Engineer: The target is a response regulatory domain-containing protein from Chloroflexota.

Target sequence: MPICKLGEESNVQSDKPKKVLIIDDDLALCEALKLILEPKEFTVASASNGQDGIQLCREWQPDIVVLDLLMPGMDGWDVAARIRSFSEVPIIVLSAVSKPELIAKALDQGIDEYLIKPVPGSVLAAHLKRLTRRSHTPAPNP

Starting minibinder: QRERRREERKREVDRIIREGERVVRRIERSRGKYDRLYLEALEVLAEKLESMRSDPRARRFLEKLERLIRRLERQMRRERQ

The predicted pose of the binder on its target:
């Protein structure tokens, strides 16, 4: 539909892709998810450790975070808590562990969704869309 | 105009090919870990290239991806047996 070709070509920022930050040390997973998610109108960045993830979350201000709890050298719960100290950004946890106690803990600590690895990329995309649909508003420039 | 759209399409094809080559290299290192997720990623790339079959580079790379997808599918069937 060519209705908006002039307006959109004039580069007004009206419908920017939602920004997804993946904090996971598995580079192959991050690259694959980027390929799956970007055609679905997401912009994806990744960090391979918690420190870099926290810094990117602060500086890049993603619309949603996908966090691996079981990264070497870091406590994913501490990463989530650190992010919560400065942001209410939605957090999805991806974990290989399906213990109900950990799922309950995640929900009690403000994690918005707990998904069990392996998760199909299409399923992750659906959760990302659900959790960013209500929080994403293209802000009019004040 | 037409020249700008043609150049934009060529750049898009090149970007998709580079992304696909990165994924292919990662698949070889992962040795079966996340095969299902990689299959999804390759299928996404193949679908994008399918819409660009008029570009010879896209057509050639699509054939490469289709072979890799079939190889991964066979691999995944053997592992389930």
């Amino acid at each position: 539909m060519p209705i908006c070709k002039l307006g959109e070509e004039s580069n007004v920022q009206s419908d920017k892709p939602k920004k997804v930050l993946i904090i996971d040390d598995d580079l192959a997973l991050c690259e694959a998810l980027k390929l799956i998610l970007e055609p679905k109108e997401f912009t994806v960045a990744s960090a391979s450790n918690g420190q870099d993830g926290i810094q990117l979350c602060r500086e890049w201000q993603p619309d949603i975070v996908v966090l691996d709890l079981l990264m070497p050298g870091m406590d994913g719960w501490d990463v989530a808590a650190r992010i919560r100290s400065f942001s209410e950004v939605p957090i999805i946890v991806l974990s290989a562990v399906s213990k109900p106690e950990l799922i309950a803990k995640a929900l009690d600590q403000g994690i918005d969704e707990y998904l069990i690895k392996p998760v199909p990329g299409s399923v992750l995309a659906a959760h990302l869309k659900r959790l960013t649909r209500r929080s994403h508003t293209p802000a009019p420039n004040p | 105009q037409r020249e700008r759209r043609r150049e934009e399409r060529k750049r898009e094809v090149d970007r998709i090919i580079r992304e696909g080559e990165r994924v292919v290299r990662r698949i070889e290192r992962s040795r079966g870990k996340y095969d299902r997720l990689y299959l999804e990623a390759l299928e996404v790339l193949a679908e994008k290239l399918e819409s660009m079959r008029s570009d010879p580079r896209a057509r050639r790379f699509l054939e490469k991806l289709e072979r890799l997808i079939r190889r991964l599918e066979r691999q995944m069937r053997r592992e389930r047996q």

All structures and binding outcomes here are computed predictions, not assay measurements.

Binder Arg26, in the first helix, rests against target Leu27 and Ala28, while Lys48, in the second, has no steady contact. If the starting design, our reference, acquires R26A+K48N, which way does binding move?

Analyst: Probably nowhere; the prediction stays flat, so the reference stands. Ala26 still meets target Ala28 and Asn48 makes no lasting contact, suggesting neither long side chain is essential.

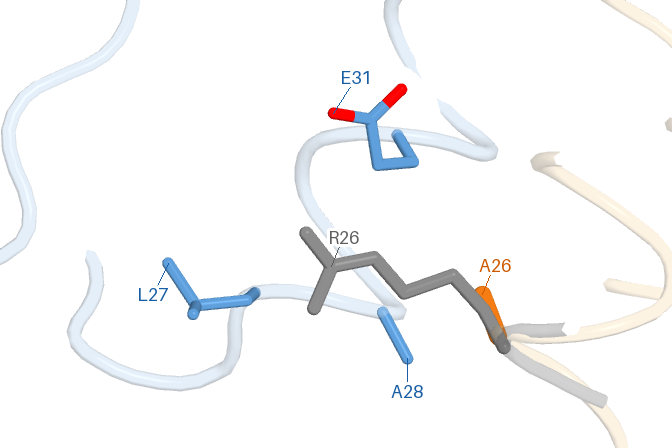
R26A beside target Leu27, Ala28 and Glu31, with the old side chain gray, the new one orange and target residues blue. Throughout, dashed lines are the polar contacts of just the one model drawn; the description keeps to bonds found in a majority of the models.

Engineer: Gly32, in the binder's loop, has no stable partner on the target. Does G32K tend to improve or spoil binding?

Analyst: It improves predicted binding greatly and becomes the reference. Lys32 forms a salt bridge with target Asp25 and lies against Asp26. Binder Tyr38 gives up target Ala32 but gains Leu29 and a hydrogen bond to Asp26. A positive charge plausibly suits this acidic loop.

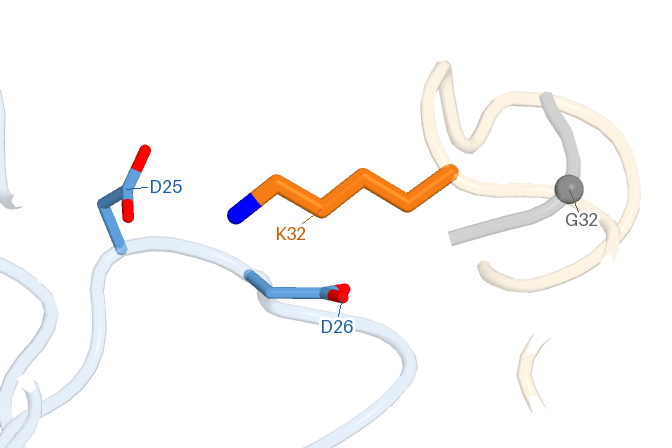
G32K near target Asp25 and Asp26, with the old binder laid onto the new pose.

Engineer: Binder Leu37, in the second helix, nestles against target Leu29, Leu33 and Ile36. Is L37G expected to enhance or reduce affinity?

Analyst: It is expected to reduce it sharply, and no reliable pose emerges. Glycine has no side chain to cover that hydrophobic patch and may also loosen the helix.

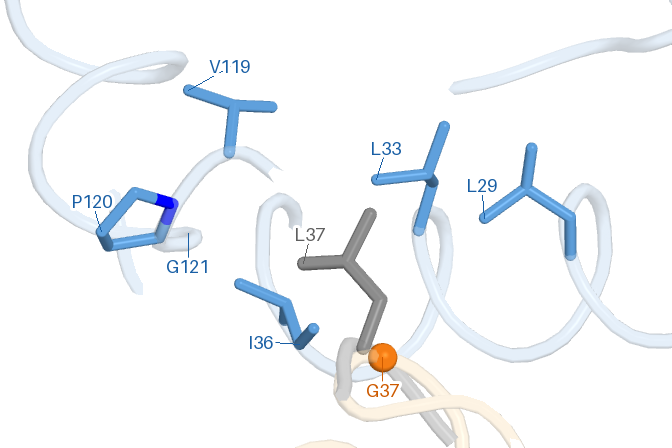
L37G overlaid on the earlier pose, with target Leu29, Leu33, Ile36 and Val119 to Gly121.

Engineer: Binder Lys32 pairs with target Asp25, and second-helix Glu40 touches target Ile36 and hydrogen-bonds to the Gly121 backbone. Should I worry that K32R+E40I might wreck binding?

Analyst: Yes, binding is predicted to be far worse, with no convincing placement. Arginine keeps the charge, whereas isoleucine's side chain cannot hydrogen-bond. That casts suspicion on E40I, but the two substitutions aren't separated.

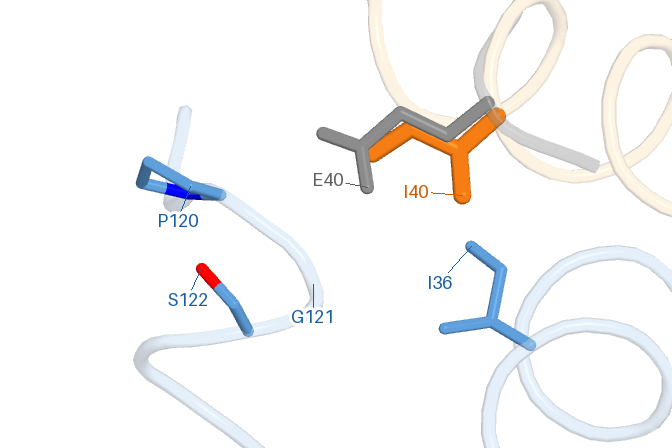
E40I overlaid on the earlier pose, with target Ile36, Pro120, Gly121 and Ser122.

Engineer: Leu45, in the binder's second helix, leans on target Leu35. Does L45K strengthen the hold?

Analyst: No, the modelled hold gets much weaker. Lys45 still reaches target Leu35, so the contacts alone don't explain it. A charged, flexible chain may be a poor replacement for leucine's compact hydrophobic shape.

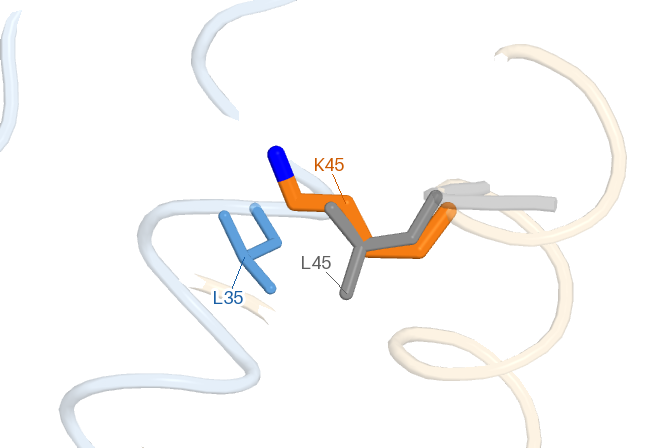
L45K beside target Leu35.

Engineer: Binder Glu40 bonds to the target's Gly121 backbone, and neighboring Ala41 sits against target Ala32, Leu35 and Ile36. Where would E40H+A41W take binding?

Analyst: Most likely far downward; the complex can't be modelled with confidence. Tryptophan may not fit where a methyl group sat, and histidine may lose the hydrogen bond. Either could be responsible.

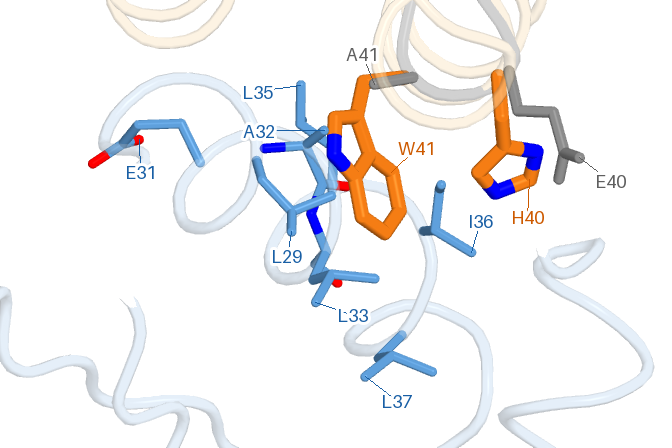
E40H+A41W overlaid on the earlier pose, with target Leu29, Glu31 to Leu33 and Leu35 to Leu37.

Engineer: Ile27, in the binder's first helix, only grazes target Ala28. Does I27F help or harm binding?

Analyst: The prediction is that it harms it. Phe27 is just as distant. Binder Tyr34 gains target Leu29, but Lys32 loses both target aspartates and Tyr38 loses its hydrogen bond. The ring may displace the binder's loop.

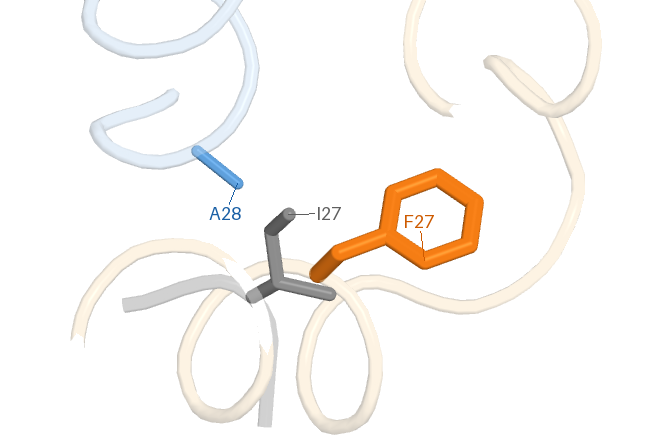
I27F near target Ala28.

Engineer: Back to binder Ala41, facing target Ala32, Leu35 and Ile36. Is A41L alone expected to raise or lower affinity?

Analyst: It is expected to lower it greatly, leaving no dependable pose. The surroundings are hydrophobic, but the helices probably lie too close to admit leucine.

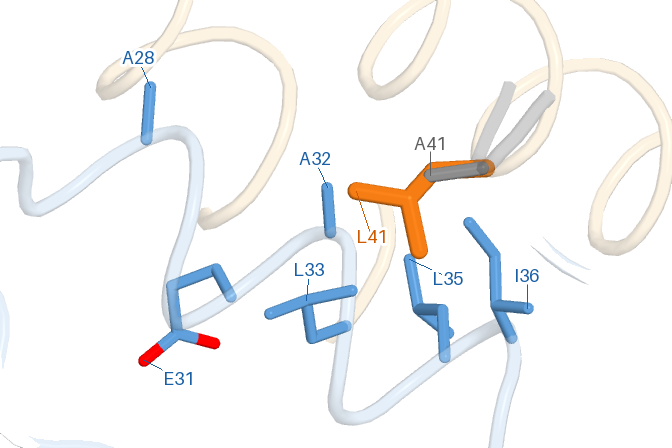
A41L overlaid on the earlier pose, with target Ala28, Glu31 to Leu33, Leu35 and Ile36.

Engineer: A41V puts a smaller branch against those same target residues. Should I be worried?

Analyst: Yes, predicted binding is again far worse and the placement uncertain. Even valine seems too bulky here, and its branching near the backbone is also unfavorable in helices.

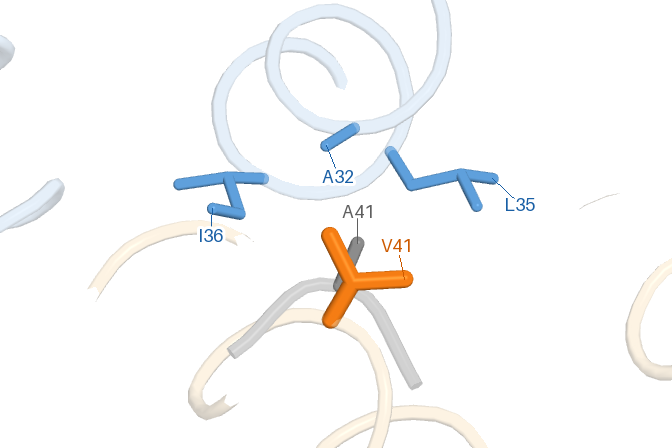
A41V with target Ala32, Leu35 and Ile36.

Engineer: Arg22, in the binder's first helix, makes a salt bridge with target Glu31. Does R22P tighten the grip?

Analyst: No, computed binding stays roughly where it was, and the reference is unchanged. Pro22 meets target Leu27 instead. Binder Val23 shifts from target Leu35 to Ala32, and Lys32 loses its salt bridge while Arg26 gains one with target Asp26. The gains may offset the losses, despite proline's tendency to disrupt helices.

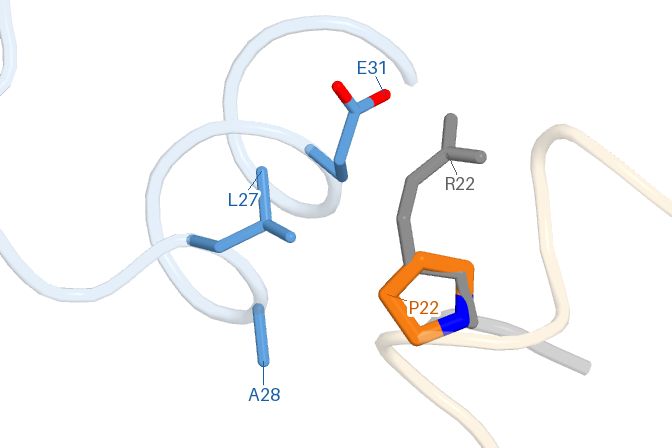
R22P with target Leu27, Ala28 and Glu31, the old binder laid onto the new pose.

Engineer: Binder Glu19, in the first helix, touches target Leu35 near the like-charged Glu38. Binder Leu37 covers target Leu29, Leu33 and Ile36. Which way would E19L+L37M move binding?

Analyst: Downward, by the prediction. Leu19 keeps target Leu35 without the repulsion, while Met37 trades target Ile36 for Leu94 and Val119. Flexible methionine may fit less snugly despite its reach, though neither substitution is isolated.

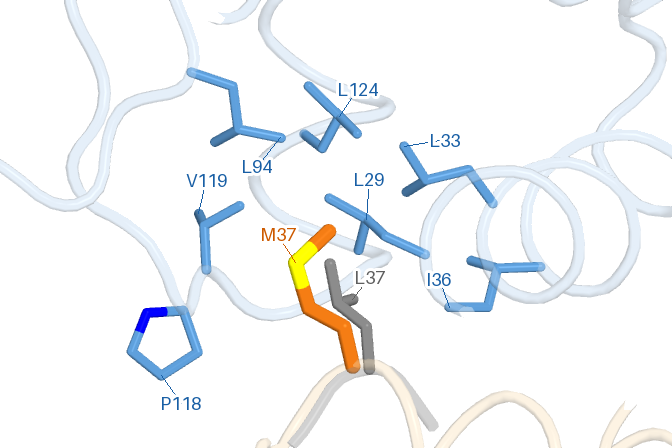
L37M with target Leu29, Leu33, Ile36, Leu94, Pro118, Val119 and Leu124.

Engineer: Binder Ile27 just brushes target Ala28. Does shrinking it with I27V improve or spoil binding?

Analyst: It tends to spoil modelled binding. Val27 still hardly meets the target, yet binder Lys32 again loses target Asp25 and Asp26. Since larger and smaller replacements both do this, isoleucine may help position the loop.

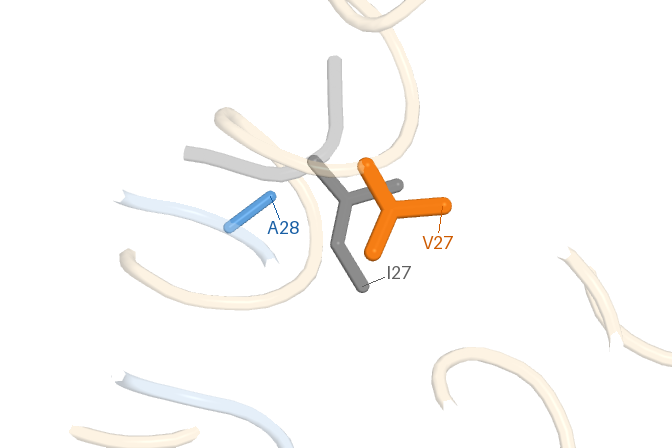
I27V near target Ala28.

Engineer: Val23, in the binder's first helix, contacts target Leu35. Is V23N expected to be affinity-enhancing or affinity-reducing?

Analyst: Expected to be reducing. Asn23 hydrogen-bonds to the backbone of target Glu31, but both it and binder Glu19 are now off target Leu35. The polar bond apparently can't repay the lost hydrophobic contact.

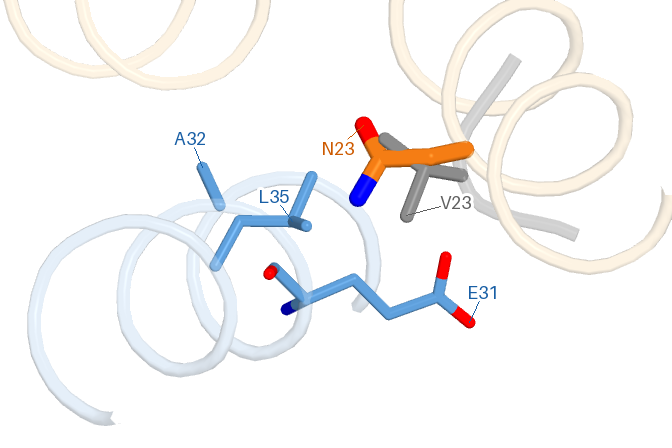
V23N with target Glu31, Ala32 and Leu35.

Engineer: In the reference, binder Val23 meets target Leu35, and Arg26 lies along target Leu27 and Ala28 with a salt bridge to Glu31. Might V23L+R26A wreck binding?

Analyst: No, it is predicted to enhance it, and this design becomes the reference. Leu23 spans target Glu31, Ala32 and Leu35, while Ala26 keeps Leu27 and Ala28 without the salt bridge. Leucine's wider coverage is a plausible cause, since R26A changed little alongside K48N, but V23L never appears alone.

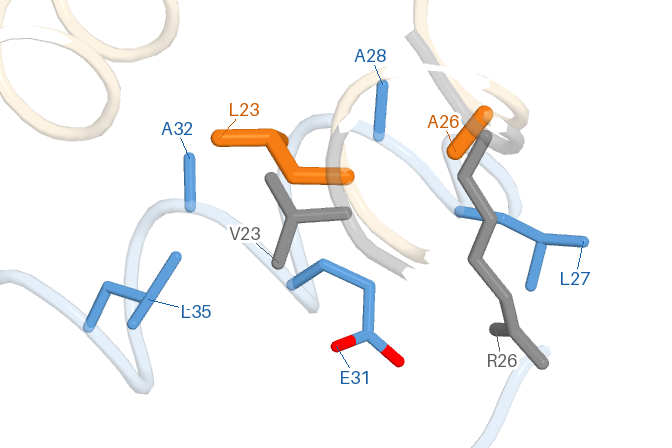
V23L+R26A with target Leu27, Ala28, Glu31, Ala32 and Leu35.

Engineer: Binder Leu45 still rests on target Leu35. Does L45F strengthen binding?

Analyst: No, predicted binding gets far weaker. Phe45 keeps that contact, but binder Leu23 loses target Ala32 and Leu35. The ring may crowd the shared patch. Taken with the lysine result, this suggests both shape and hydrophobicity matter.

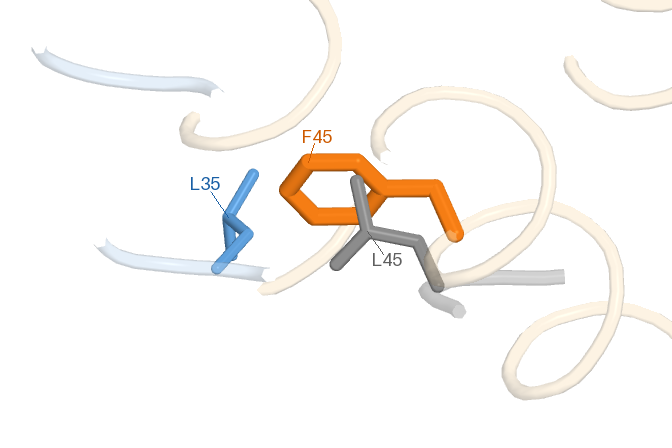
L45F beside target Leu35.

Engineer: Binder Glu40 now touches target Ile36 and Pro120 and bonds to the Gly121 backbone. If the reference acquires E40Q, where does binding go?

Analyst: Downward, most likely. Gln40 keeps target Ile36 and the hydrogen bond, but it and binder Arg36 both lose target Pro120. A charged carboxylate may accept the bond more strongly and help orient the arginine.

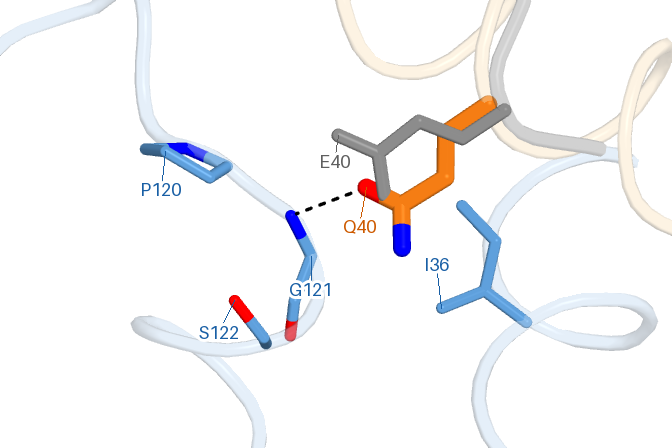
E40Q with target Ile36, Pro120, Gly121 and Ser122.

Engineer: Binder Ala41 remains against target Ala32, Leu35 and Ile36. Does A41G tend to improve or spoil binding?

Analyst: It improves predicted binding and becomes the reference. Gly41 only skims those residues, but binder Arg36 gains target Val119 and binder Val44 gains target Leu35. Removing the methyl probably lets the helix settle closer, which fits the poor showing of every larger residue here.

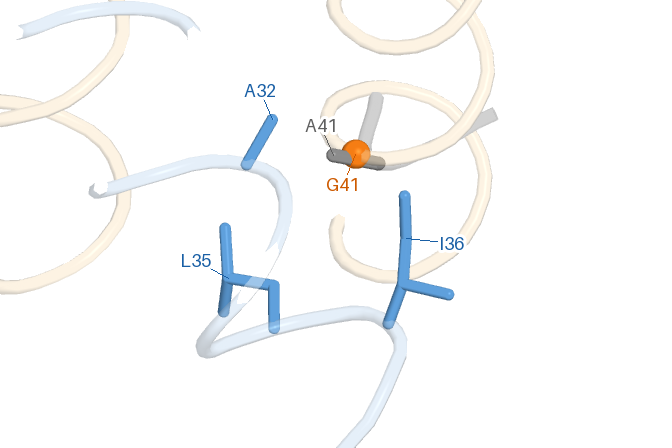
A41G with target Ala32, Leu35 and Ile36.

Engineer: Binder Glu19 touches target Leu35 near Glu38, and second-helix Arg36 lies along target Pro118, Val119 and Pro120. Is E19Q+R36A expected to enhance or reduce affinity?

Analyst: Expected to do neither, so the reference stands. Gln19 keeps target Leu35 without the like charge, and Ala36 has no steady contact. Both effects may be small, or they may cancel.

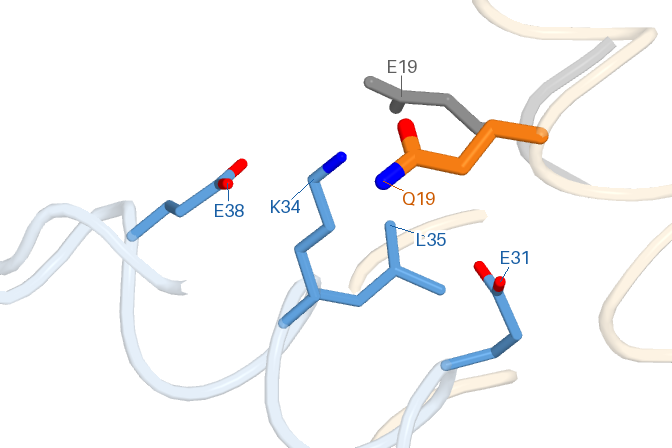
E19Q with target Glu31, Lys34, Leu35 and Glu38.

Engineer: Which design is best overall?

Analyst: The one carrying V23L+R26A+G32K+A41G. It is predicted to bind far better than the start, with a confidently modelled interface.

Final sequence: QRERRREERKREVDRIIREGERLVRAIERSRKKYDRLYLEGLEVLAEKLESMRSDPRARRFLEKLERLIRRLERQMRRERQ

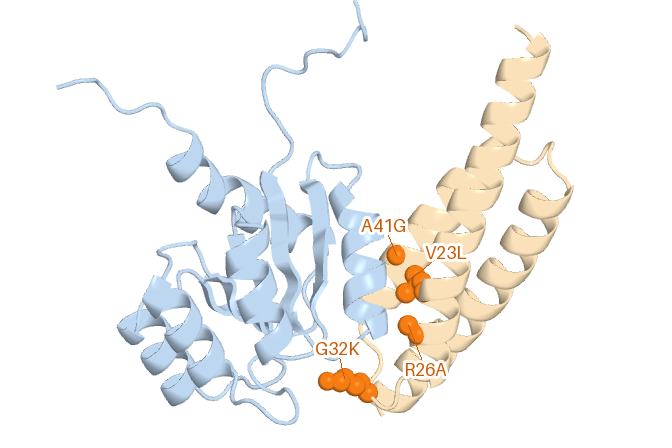
The final complex, with the target pale blue, the binder pale orange and side chains that differ from the start as orange spheres.

Engineer: What does this target want from a binder?

Analyst: The predictions favor close hydrophobic packing along the target helix bearing Leu29, Ala32, Leu33, Leu35 and Ile36. Leucines at binder positions 23, 37 and 45 cover it, helped by Val44, and glycine at 41 appears to allow a close approach.

Polar contacts flank that core. Binder Lys32 and Tyr38 engage target Asp25 and Asp26, with Ile27 apparently supporting them indirectly, and binder Glu40 meets the target's Gly121 backbone. Binder positions 22 and 26 look more forgiving, as do 19 and 36 when changed together.

The predictions argue against anything larger than alanine at binder position 41, glycine at 37, asparagine at 23, lysine or phenylalanine at 45, and even conservative replacements for Ile27 or Glu40.